Substitutions in an antibody Fv designed against a Stenotrophomonas DUF6869 domain-containing protein

The target was a DUF6869 domain-containing protein from Stenotrophomonas.

Target sequence, possibly a single domain of the protein: MDVIDDLIQADGALAWRVIDGIRRINGSDRVLASLAAGPLEDFLVAHGEDCTSGIEALARHDVQLGRLLLGVWQGRLSEALWARIQSISLTGR

Starting Fv, with the heavy chain (HC) and light chain (LC) each numbered sequentially: VH: QVQLVQSGAEVKKPGASVKVSCKASGYNLLKYGVHWVRQAPGQRLEWMGWIIPFFDVERYSQKFQDRVTITRDTSTTTAYMELSSLRSEDTAVYYCALALDDTGAFTMEIWGQGTMVTVSS VL: DIVMTQSPDSLAVSLGERATINCKSSQSLLFKYDDKHDLAWYQQKPGQPPNLLIYWASTRASGVPDRFSGSGSGTDFTLTISSLQAEDVAVYYCHQSYQYPYTFGGGTKVEIK

Computed backbone of the complex, before any changes:
Amino acid sequence: MDVIDDLIQADGALAWRVIDGIRRINGSDRVLASLAAGPLEDFLVAHGEDCTSGIEALARHDVQLGRLLLGVWQGRLSEALWARIQSISLTGR
Amino acid sequence: QVQLVQSGAEVKKPGASVKVSCKASGYNLLKYGVHWVRQAPGQRLEWMGWIIPFFDVERYSQKFQDRVTITRDTSTTTAYMELSSLRSEDTAVYYCALALDDTGAFTMEIWGQGTMVTVSS
Amino acid sequence: DIVMTQSPDSLAVSLGERATINCKSSQSLLFKYDDKHDLAWYQQKPGQPPNLLIYWASTRASGVPDRFSGSGSGTDFTLTISSLQAEDVAVYYCHQSYQYPYTFGGGTKVEIK
Repeated sequence: MDVIDDLIQADGALAWRVIDGIRRINGSDRVLASLAAGPLEDFLVAHGEDCTSGIEALARHDVQLGRLLLGVWQGRLSEALWARIQSISLTGR
Repeated sequence: QVQLVQSGAEVKKPGASVKVSCKASGYNLLKYGVHWVRQAPGQRLEWMGWIIPFFDVERYSQKFQDRVTITRDTSTTTAYMELSSLRSEDTAVYYCALALDDTGAFTMEIWGQGTMVTVSS
Repeated sequence: DIVMTQSPDSLAVSLGERATINCKSSQSLLFKYDDKHDLAWYQQKPGQPPNLLIYWASTRASGVPDRFSGSGSGTDFTLTISSLQAEDVAVYYCHQSYQYPYTFGGGTKVEIK
């Protein structure tokens, strides 16, 4: 998604609302996997240091968000950030 | 050293609104959650709500949900709490507090000095 | 709402003696995925904002003296001050961050006997 990648760099809050909006509209496993492997991973690379506590606060009360996070691969994420995302994703089991 | 500096004491009449500010020096408010807690004289601490880290998402205690608005302005590093339709029982000290993300417990680690709001006829 | 019940309401302890404060939650505070309890203890001295002492039931916050310890699990938690100092005169609150709305206990006032 070229538009979402540009948005991630320019306006992280709006980029999140787009990702979050897509998963709320279609929470199928295929859509969640595509979001996790694509725009969500890119978002976390760009903003993860600042946003993981907020994602955790949301995921504690939203099982689907936990399921979305289960699909994130380490990729370019730091070891510390990756460990934090894995911990948060436990709510999606 | 991180400090939260709150706006000064206020005296209000019933039915008015109050907006308390909480300025963070040395912090990126986007990274941290901001809680609002009040304490009426001689009473326990009472959680009112918070704005969660990074996102513009608020969670309120249902007791206050119709009357409280919590916001933040990252450009000025300031958080706000506005309470409307004030009653005499809203007389209290109002605190802001930061939830630092490294605990994961969403605890209130850094507190403002408190703002006394007095509601009297 | 999760109700947090503290006991006693007040406690008088001689300098150097142990103070024990209890907190009971109306439901378990255990987050099953990380085995941590979303229970914190705050100290509030007269005329001051609260100060975080303990989080996750038993972990001391940075800079908190070793004489403060937290214990317990499930619904039953304890704050212990092993050797009371003059500066420990305060009201102590337990607090849960497990479920909205977050709630405090009623407080326990600790005084020197």

All structures and binding outcomes described here were predicted by computer, not measured.

HC I52N, in CDR-H2, greatly reduced predicted binding relative to the starting design, which remained the baseline. HC Ile52 had rested against Ala57 and Leu58 on a target helix. The Asn variant could not be placed reliably on the target, so its contacts are unknown, but a polar amide was probably a poor match for those two nonpolar side chains.

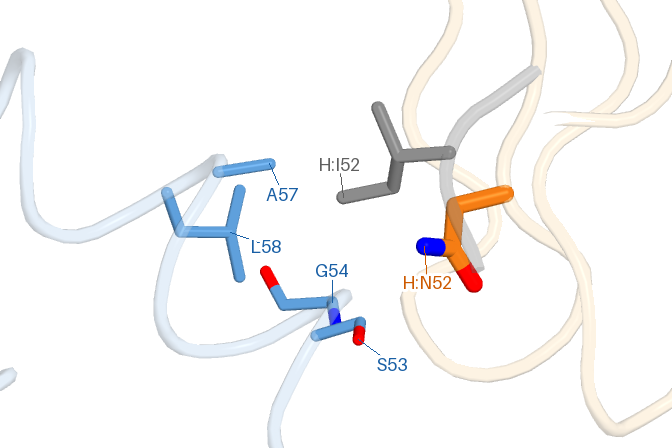
HC I52N laid onto the starting design's pose near target Ser53, Gly54, Ala57 and Leu58, with the old side chain in gray, the new one in orange and target residues in blue. Each close-up shows one of several predicted models, with close polar atoms joined by dashes; the description keeps to bonds found in a majority of the models.

LC Y33W, in CDR-L1, was predicted to weaken binding and was dropped. Trp lay against the same target residues as Tyr, Leu90 and Thr91, while HC Ile52 lost its contact with target Ala57. The larger ring found no new partner and may have shifted the Fv slightly.

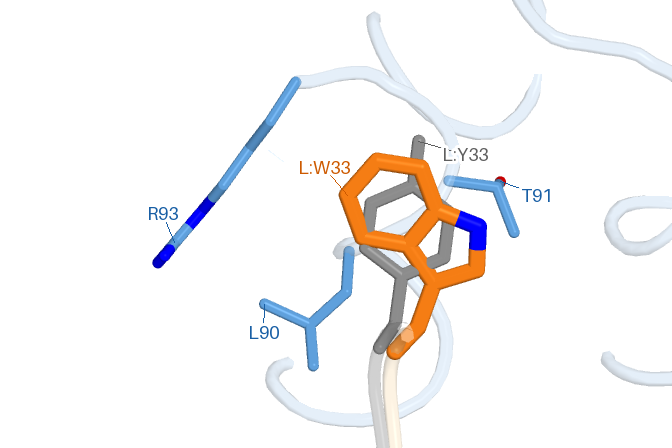
LC Y33W beside target Leu90, Thr91 and Arg93.

HC F55V, in CDR-H2, gave a poorer predicted binder and was not kept. Phe had covered a largely hydrophobic target patch of Trp16, Gly54, Ile55 and Leu58, of which Val reached only Trp16. Elsewhere, LC Phe31 lost contact with target Thr91, and LC Asp34 came close to the similarly charged target Glu56. The short, β-branched Val probably reached too little of the patch.

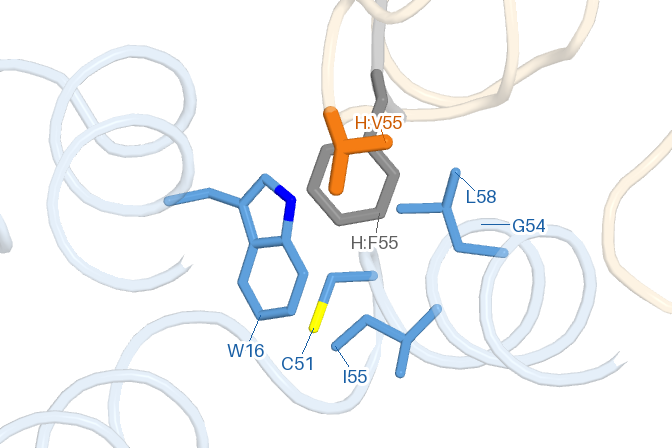
HC F55V with target Trp16, Cys51, Gly54, Ile55 and Leu58.

HC A105P/LC D34H, in CDR-H3 and CDR-L1 respectively, greatly improved predicted binding and became the baseline. Neither original residue had made a persistent contact. HC Pro105 now sat against target Glu56, and LC His34 rested on target Ser87, hydrogen bonding to both its backbone and its side chain. LC Tyr102 also gained a hydrogen bond to target His61. Pro may have stiffened its loop, and replacing Asp removed a negative charge not far from target Glu56. The substitutions were never tested separately, so neither can be given the credit.

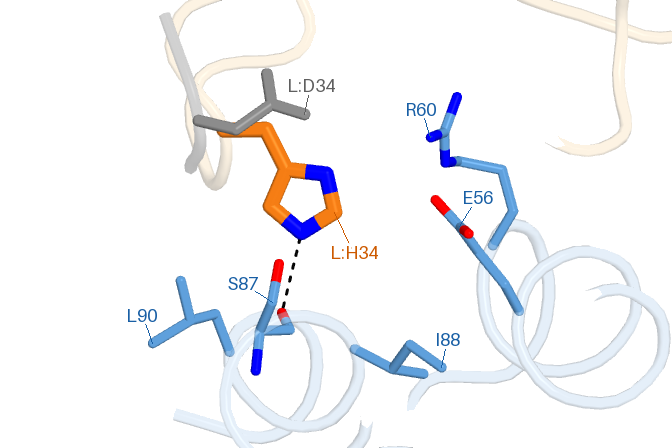
LC D34H with target Glu56, Arg60, Ser87, Ile88 and Leu90.

HC N28T, in CDR-H1, left predicted binding essentially unchanged, and the baseline kept Asn. Neither residue engaged the target, as fits a position outside the interface. A contact between HC Val57 and target Leu58 disappeared without evident cost.

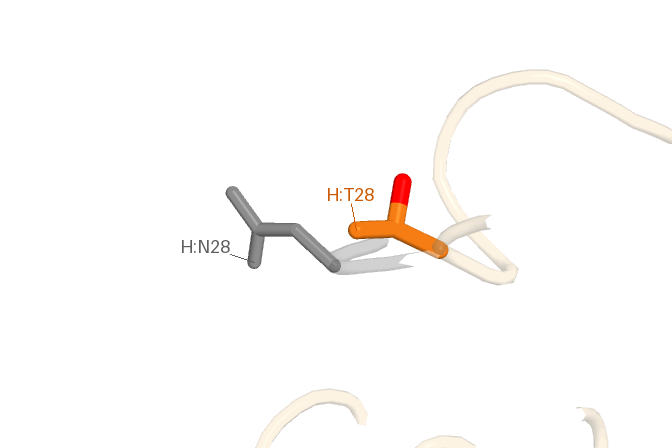
HC N28T, with no target residue near enough to be drawn.

For HC F55W/LC Y102N, the predicted effect was strongly negative, and neither substitution was retained. HC Trp55 kept the contacts Phe had made and extended to target Phe43 and Cys51. In CDR-L3, LC Asn102 lost the hydrogen bond from Tyr to target His61 and made no lasting contact in its place. Crowding by the indole, loss of the Tyr ring or both could have been responsible. Touching more of the patch was not enough to rescue the pair.

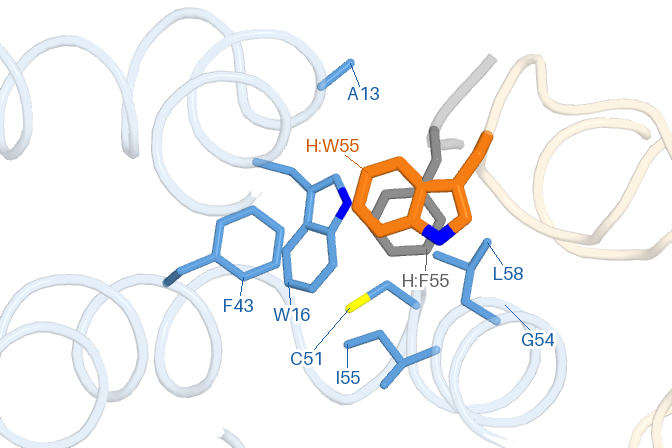
HC F55W among target Ala13, Trp16, Phe43, Cys51, Gly54, Ile55 and Leu58.

LC H37N, in CDR-L1, made no appreciable difference to predicted binding and was not adopted. Although this position adjoined LC Asp38, the salt-bridge partner of target Arg60, neither His nor Asn had a stable contact with the target.

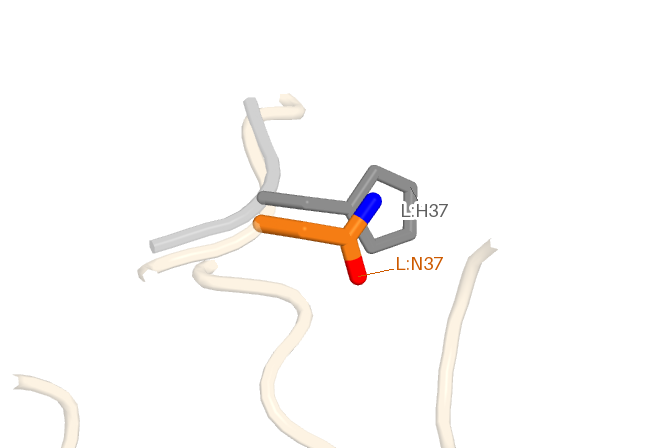
LC H37N, which has no target residue within the range drawn.

With LC F31L/Q99Y, predicted binding was about the same, so the baseline stood. In CDR-L1, LC Phe31 had lain against target Arg60 and Thr91, and Leu kept only Arg60. In CDR-L3, LC Tyr99 merely grazed target His61, as Gln had. LC Lys32 picked up a contact with target Arg93, and HC Val57 lost its contact with target Leu58. A smaller hydrophobic residue seemed acceptable at LC position 31, although opposing effects could have cancelled.

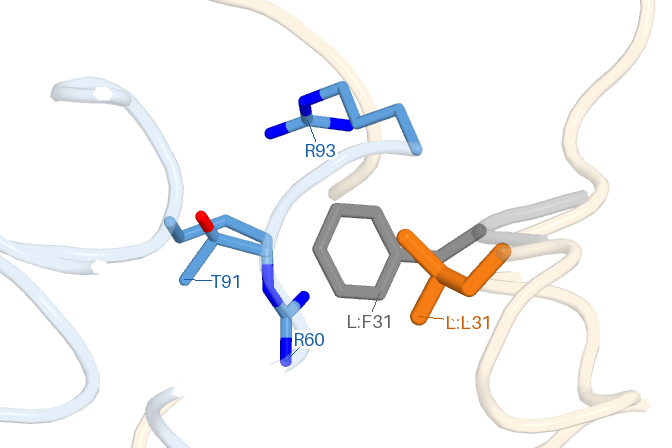
LC F31L next to target Arg60, Thr91 and Arg93.

HC G33V, in CDR-H1, was predicted to strengthen binding and was carried into the baseline. Gly had made no consistent contact, whereas Val lightly brushed target Ser53, Gly54 and Ala57. These small residues leave room along the helix, and Val may have filled some of it or restrained a flexible loop. The contacts alone did not explain the gain well: they were faint, and both the contact of HC Phe106 with target Glu56 and the hydrogen bond of LC Tyr102 to target His61 were lost.

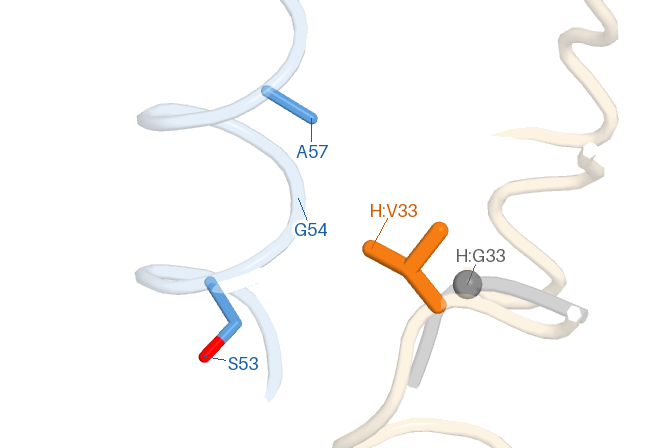
HC G33V facing target Ser53, Gly54 and Ala57.

HC V33T/LC F31S produced a much poorer predicted binder and was discarded. HC Thr33 retained only a faint contact with target Ala57, and LC Ser31 no longer engaged target Arg60 or Thr91. Both substitutions put a hydroxyl-bearing side chain in place of a nonpolar one. Loss of hydrophobic contact was a plausible cause, but it could not be apportioned between the two sites.

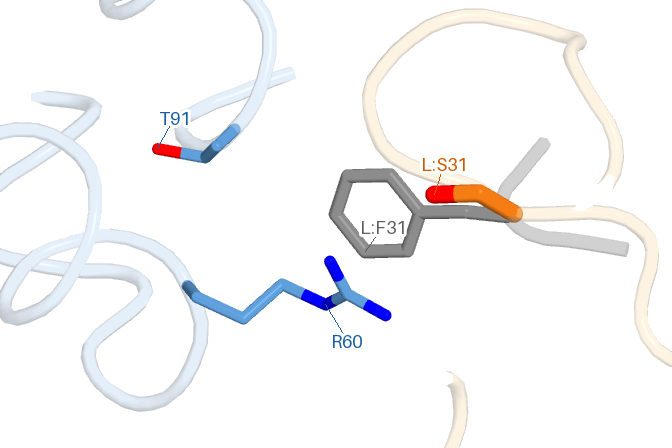
LC F31S with target Arg60 and Thr91.

HC F106L, in CDR-H3, was roughly neutral for predicted binding, and Phe was retained. Leu sat against target Ala57 and Arg60 just as Phe had, and the hydrogen bond from LC Tyr102 to target His61 returned. An aliphatic side chain apparently served this surface as well as an aromatic ring.

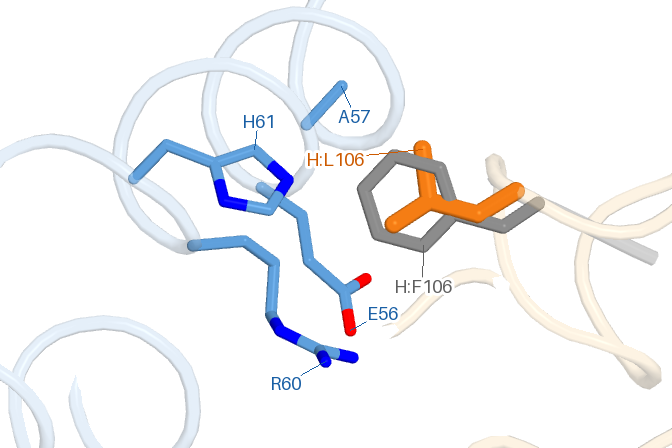
HC F106L alongside target Glu56, Ala57, Arg60 and His61.

Predicted binding was reduced by HC I52Q, which was set aside. In this baseline HC Ile52 contacted target Gly54 and Leu58, and Gln kept only Gly54. A new salt bridge between HC Asp56 and target Arg17 did not make up the difference. As with Asn, the likely difficulty was an amide in nonpolar surroundings.

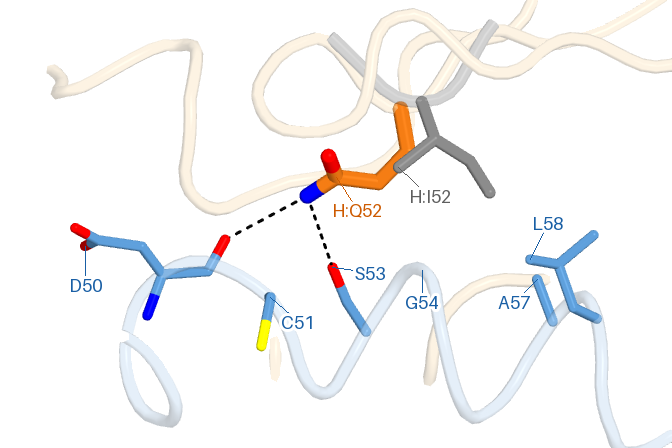
HC I52Q with target Asp50, Cys51, Ser53, Gly54, Ala57 and Leu58.

HC I52V had little effect on predicted binding, and the baseline kept Ile. Like Gln, Val contacted target Gly54 but not Leu58. Here, however, HC Trp50 took up contact with that leucine, and the backbone of LC Tyr98 hydrogen bonded to target Arg60. Across the substitutions at HC position 52, nonpolar character appeared to matter more than exact length.

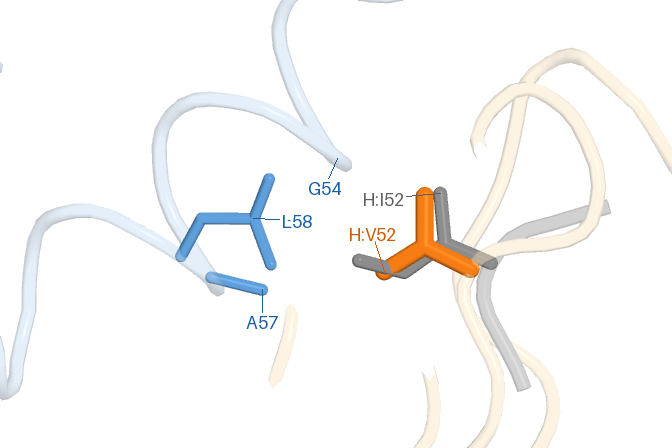
HC I52V near target Gly54, Ala57 and Leu58.

HC F55S/LC H34F was predicted to weaken binding severely and was not taken forward. HC Phe55 by then contacted target Trp16, Phe43, Cys51, Gly54, Ile55 and Leu58, whereas Ser only skimmed Trp16. LC Phe34 gave up the hydrogen bond from His to the backbone of target Ser87 and lay against target Ile88, Leu90 and Thr91 instead. Vacating the hydrophobic patch and losing the hydrogen bond were both plausible costs, and this variant did not separate them.

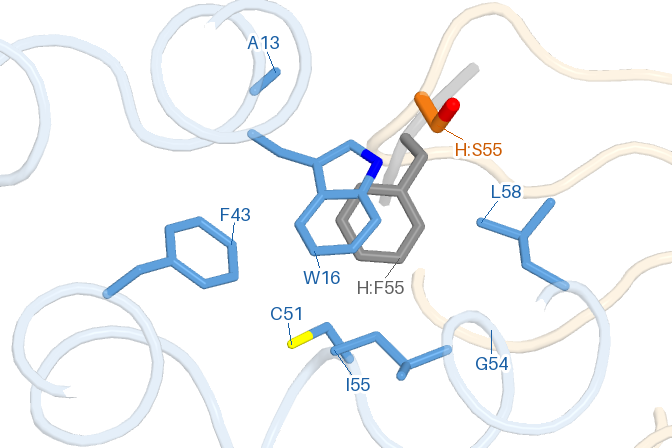
HC F55S with target Ala13, Trp16, Phe43, Cys51, Gly54, Ile55 and Leu58.

HC F55L gave a better predicted binder and became the baseline. Leu kept the contacts with target Trp16, Phe43 and Cys51 but gave up Gly54, Ile55 and Leu58. HC Trp50 gained contact with target Leu58, and LC Tyr102 again hydrogen bonded to target His61. Against this, HC Phe54 lost target Phe43, and HC Arg59 approached the likewise positive target Arg24. Since Leu touched less than Phe, the extent of contact did not explain the gain. Leu may have fitted the patch more comfortably than a rigid ring while reaching farther than Val or Ser.

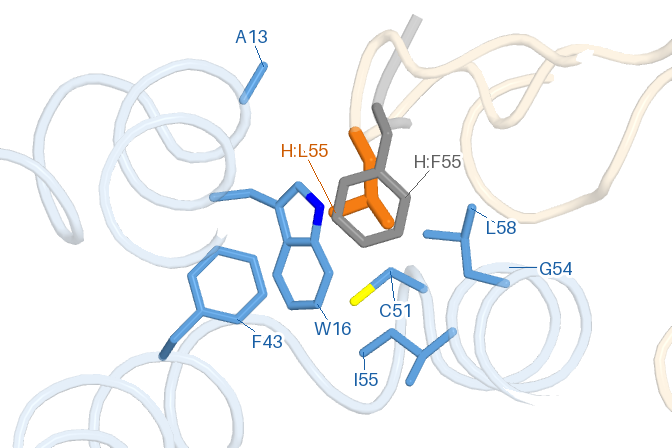
HC F55L against target Ala13, Trp16, Phe43, Cys51, Gly54, Ile55 and Leu58.

The best design overall carried HC G33V/F55L/A105P and LC D34H. It was a far better predicted binder than the starting Fv, and its interface was modelled with confidence.

Final sequence: VH: QVQLVQSGAEVKKPGASVKVSCKASGYNLLKYVVHWVRQAPGQRLEWMGWIIPFLDVERYSQKFQDRVTITRDTSTTTAYMELSSLRSEDTAVYYCALALDDTGPFTMEIWGQGTMVTVSS VL: DIVMTQSPDSLAVSLGERATINCKSSQSLLFKYHDKHDLAWYQQKPGQPPNLLIYWASTRASGVPDRFSGSGSGTDFTLTISSLQAEDVAVYYCHQSYQYPYTFGGGTKVEIK

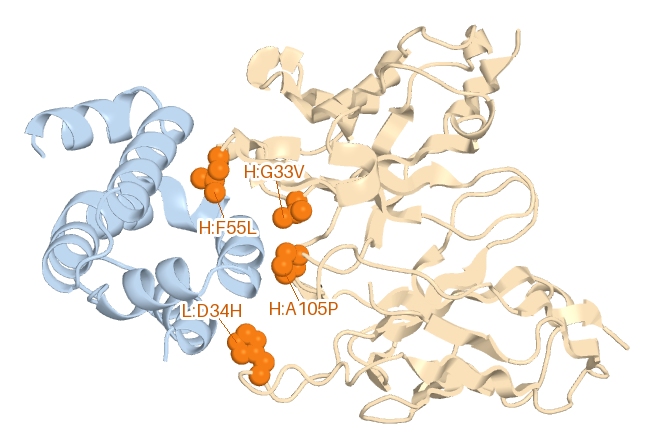
The final complex, with the target in pale blue, the Fv in pale orange and the side chains that differ from the start as orange spheres.

Overall, the predictions favored nonpolar coverage of the target helix running from Ser53 to His61 and of the adjacent patch at Trp16, Phe43 and Cys51. On that patch, Leu did best at HC position 55, ahead of Phe, while Val fell short. HC position 52 preferred Ile or Val, HC position 33 preferred Val to Gly, and HC position 106 accepted Phe or Leu against target Ala57 and Arg60. On the light chain, position 31 suited Phe and apparently Leu, and position 33 preferred Tyr to Trp at target Leu90 and Thr91. HC Pro105 and LC His34, the latter hydrogen bonding to target Ser87, were favored as a pair.

The final model also placed HC Trp50 and Val57 on target Leu58, HC Phe54 on target His47, Asp50 and Cys51, and LC Tyr100 on target His61. HC Asp101 hydrogen bonded to target Ser53, and LC Asp38 formed a salt bridge with target Arg60. None of these positions was varied, so their requirements remain untested.

The predictions argued most directly against amides at HC position 52, Val at HC position 55 and Trp at LC position 33. Ser or Trp at HC position 55, Thr at HC position 33, and Ser31, Phe34 or Asn102 on the LC were disfavored with less certainty, because each appeared only in a double substitution. Substitutions at HC position 28 and LC position 37, which did not contact the target, offered no predicted benefit.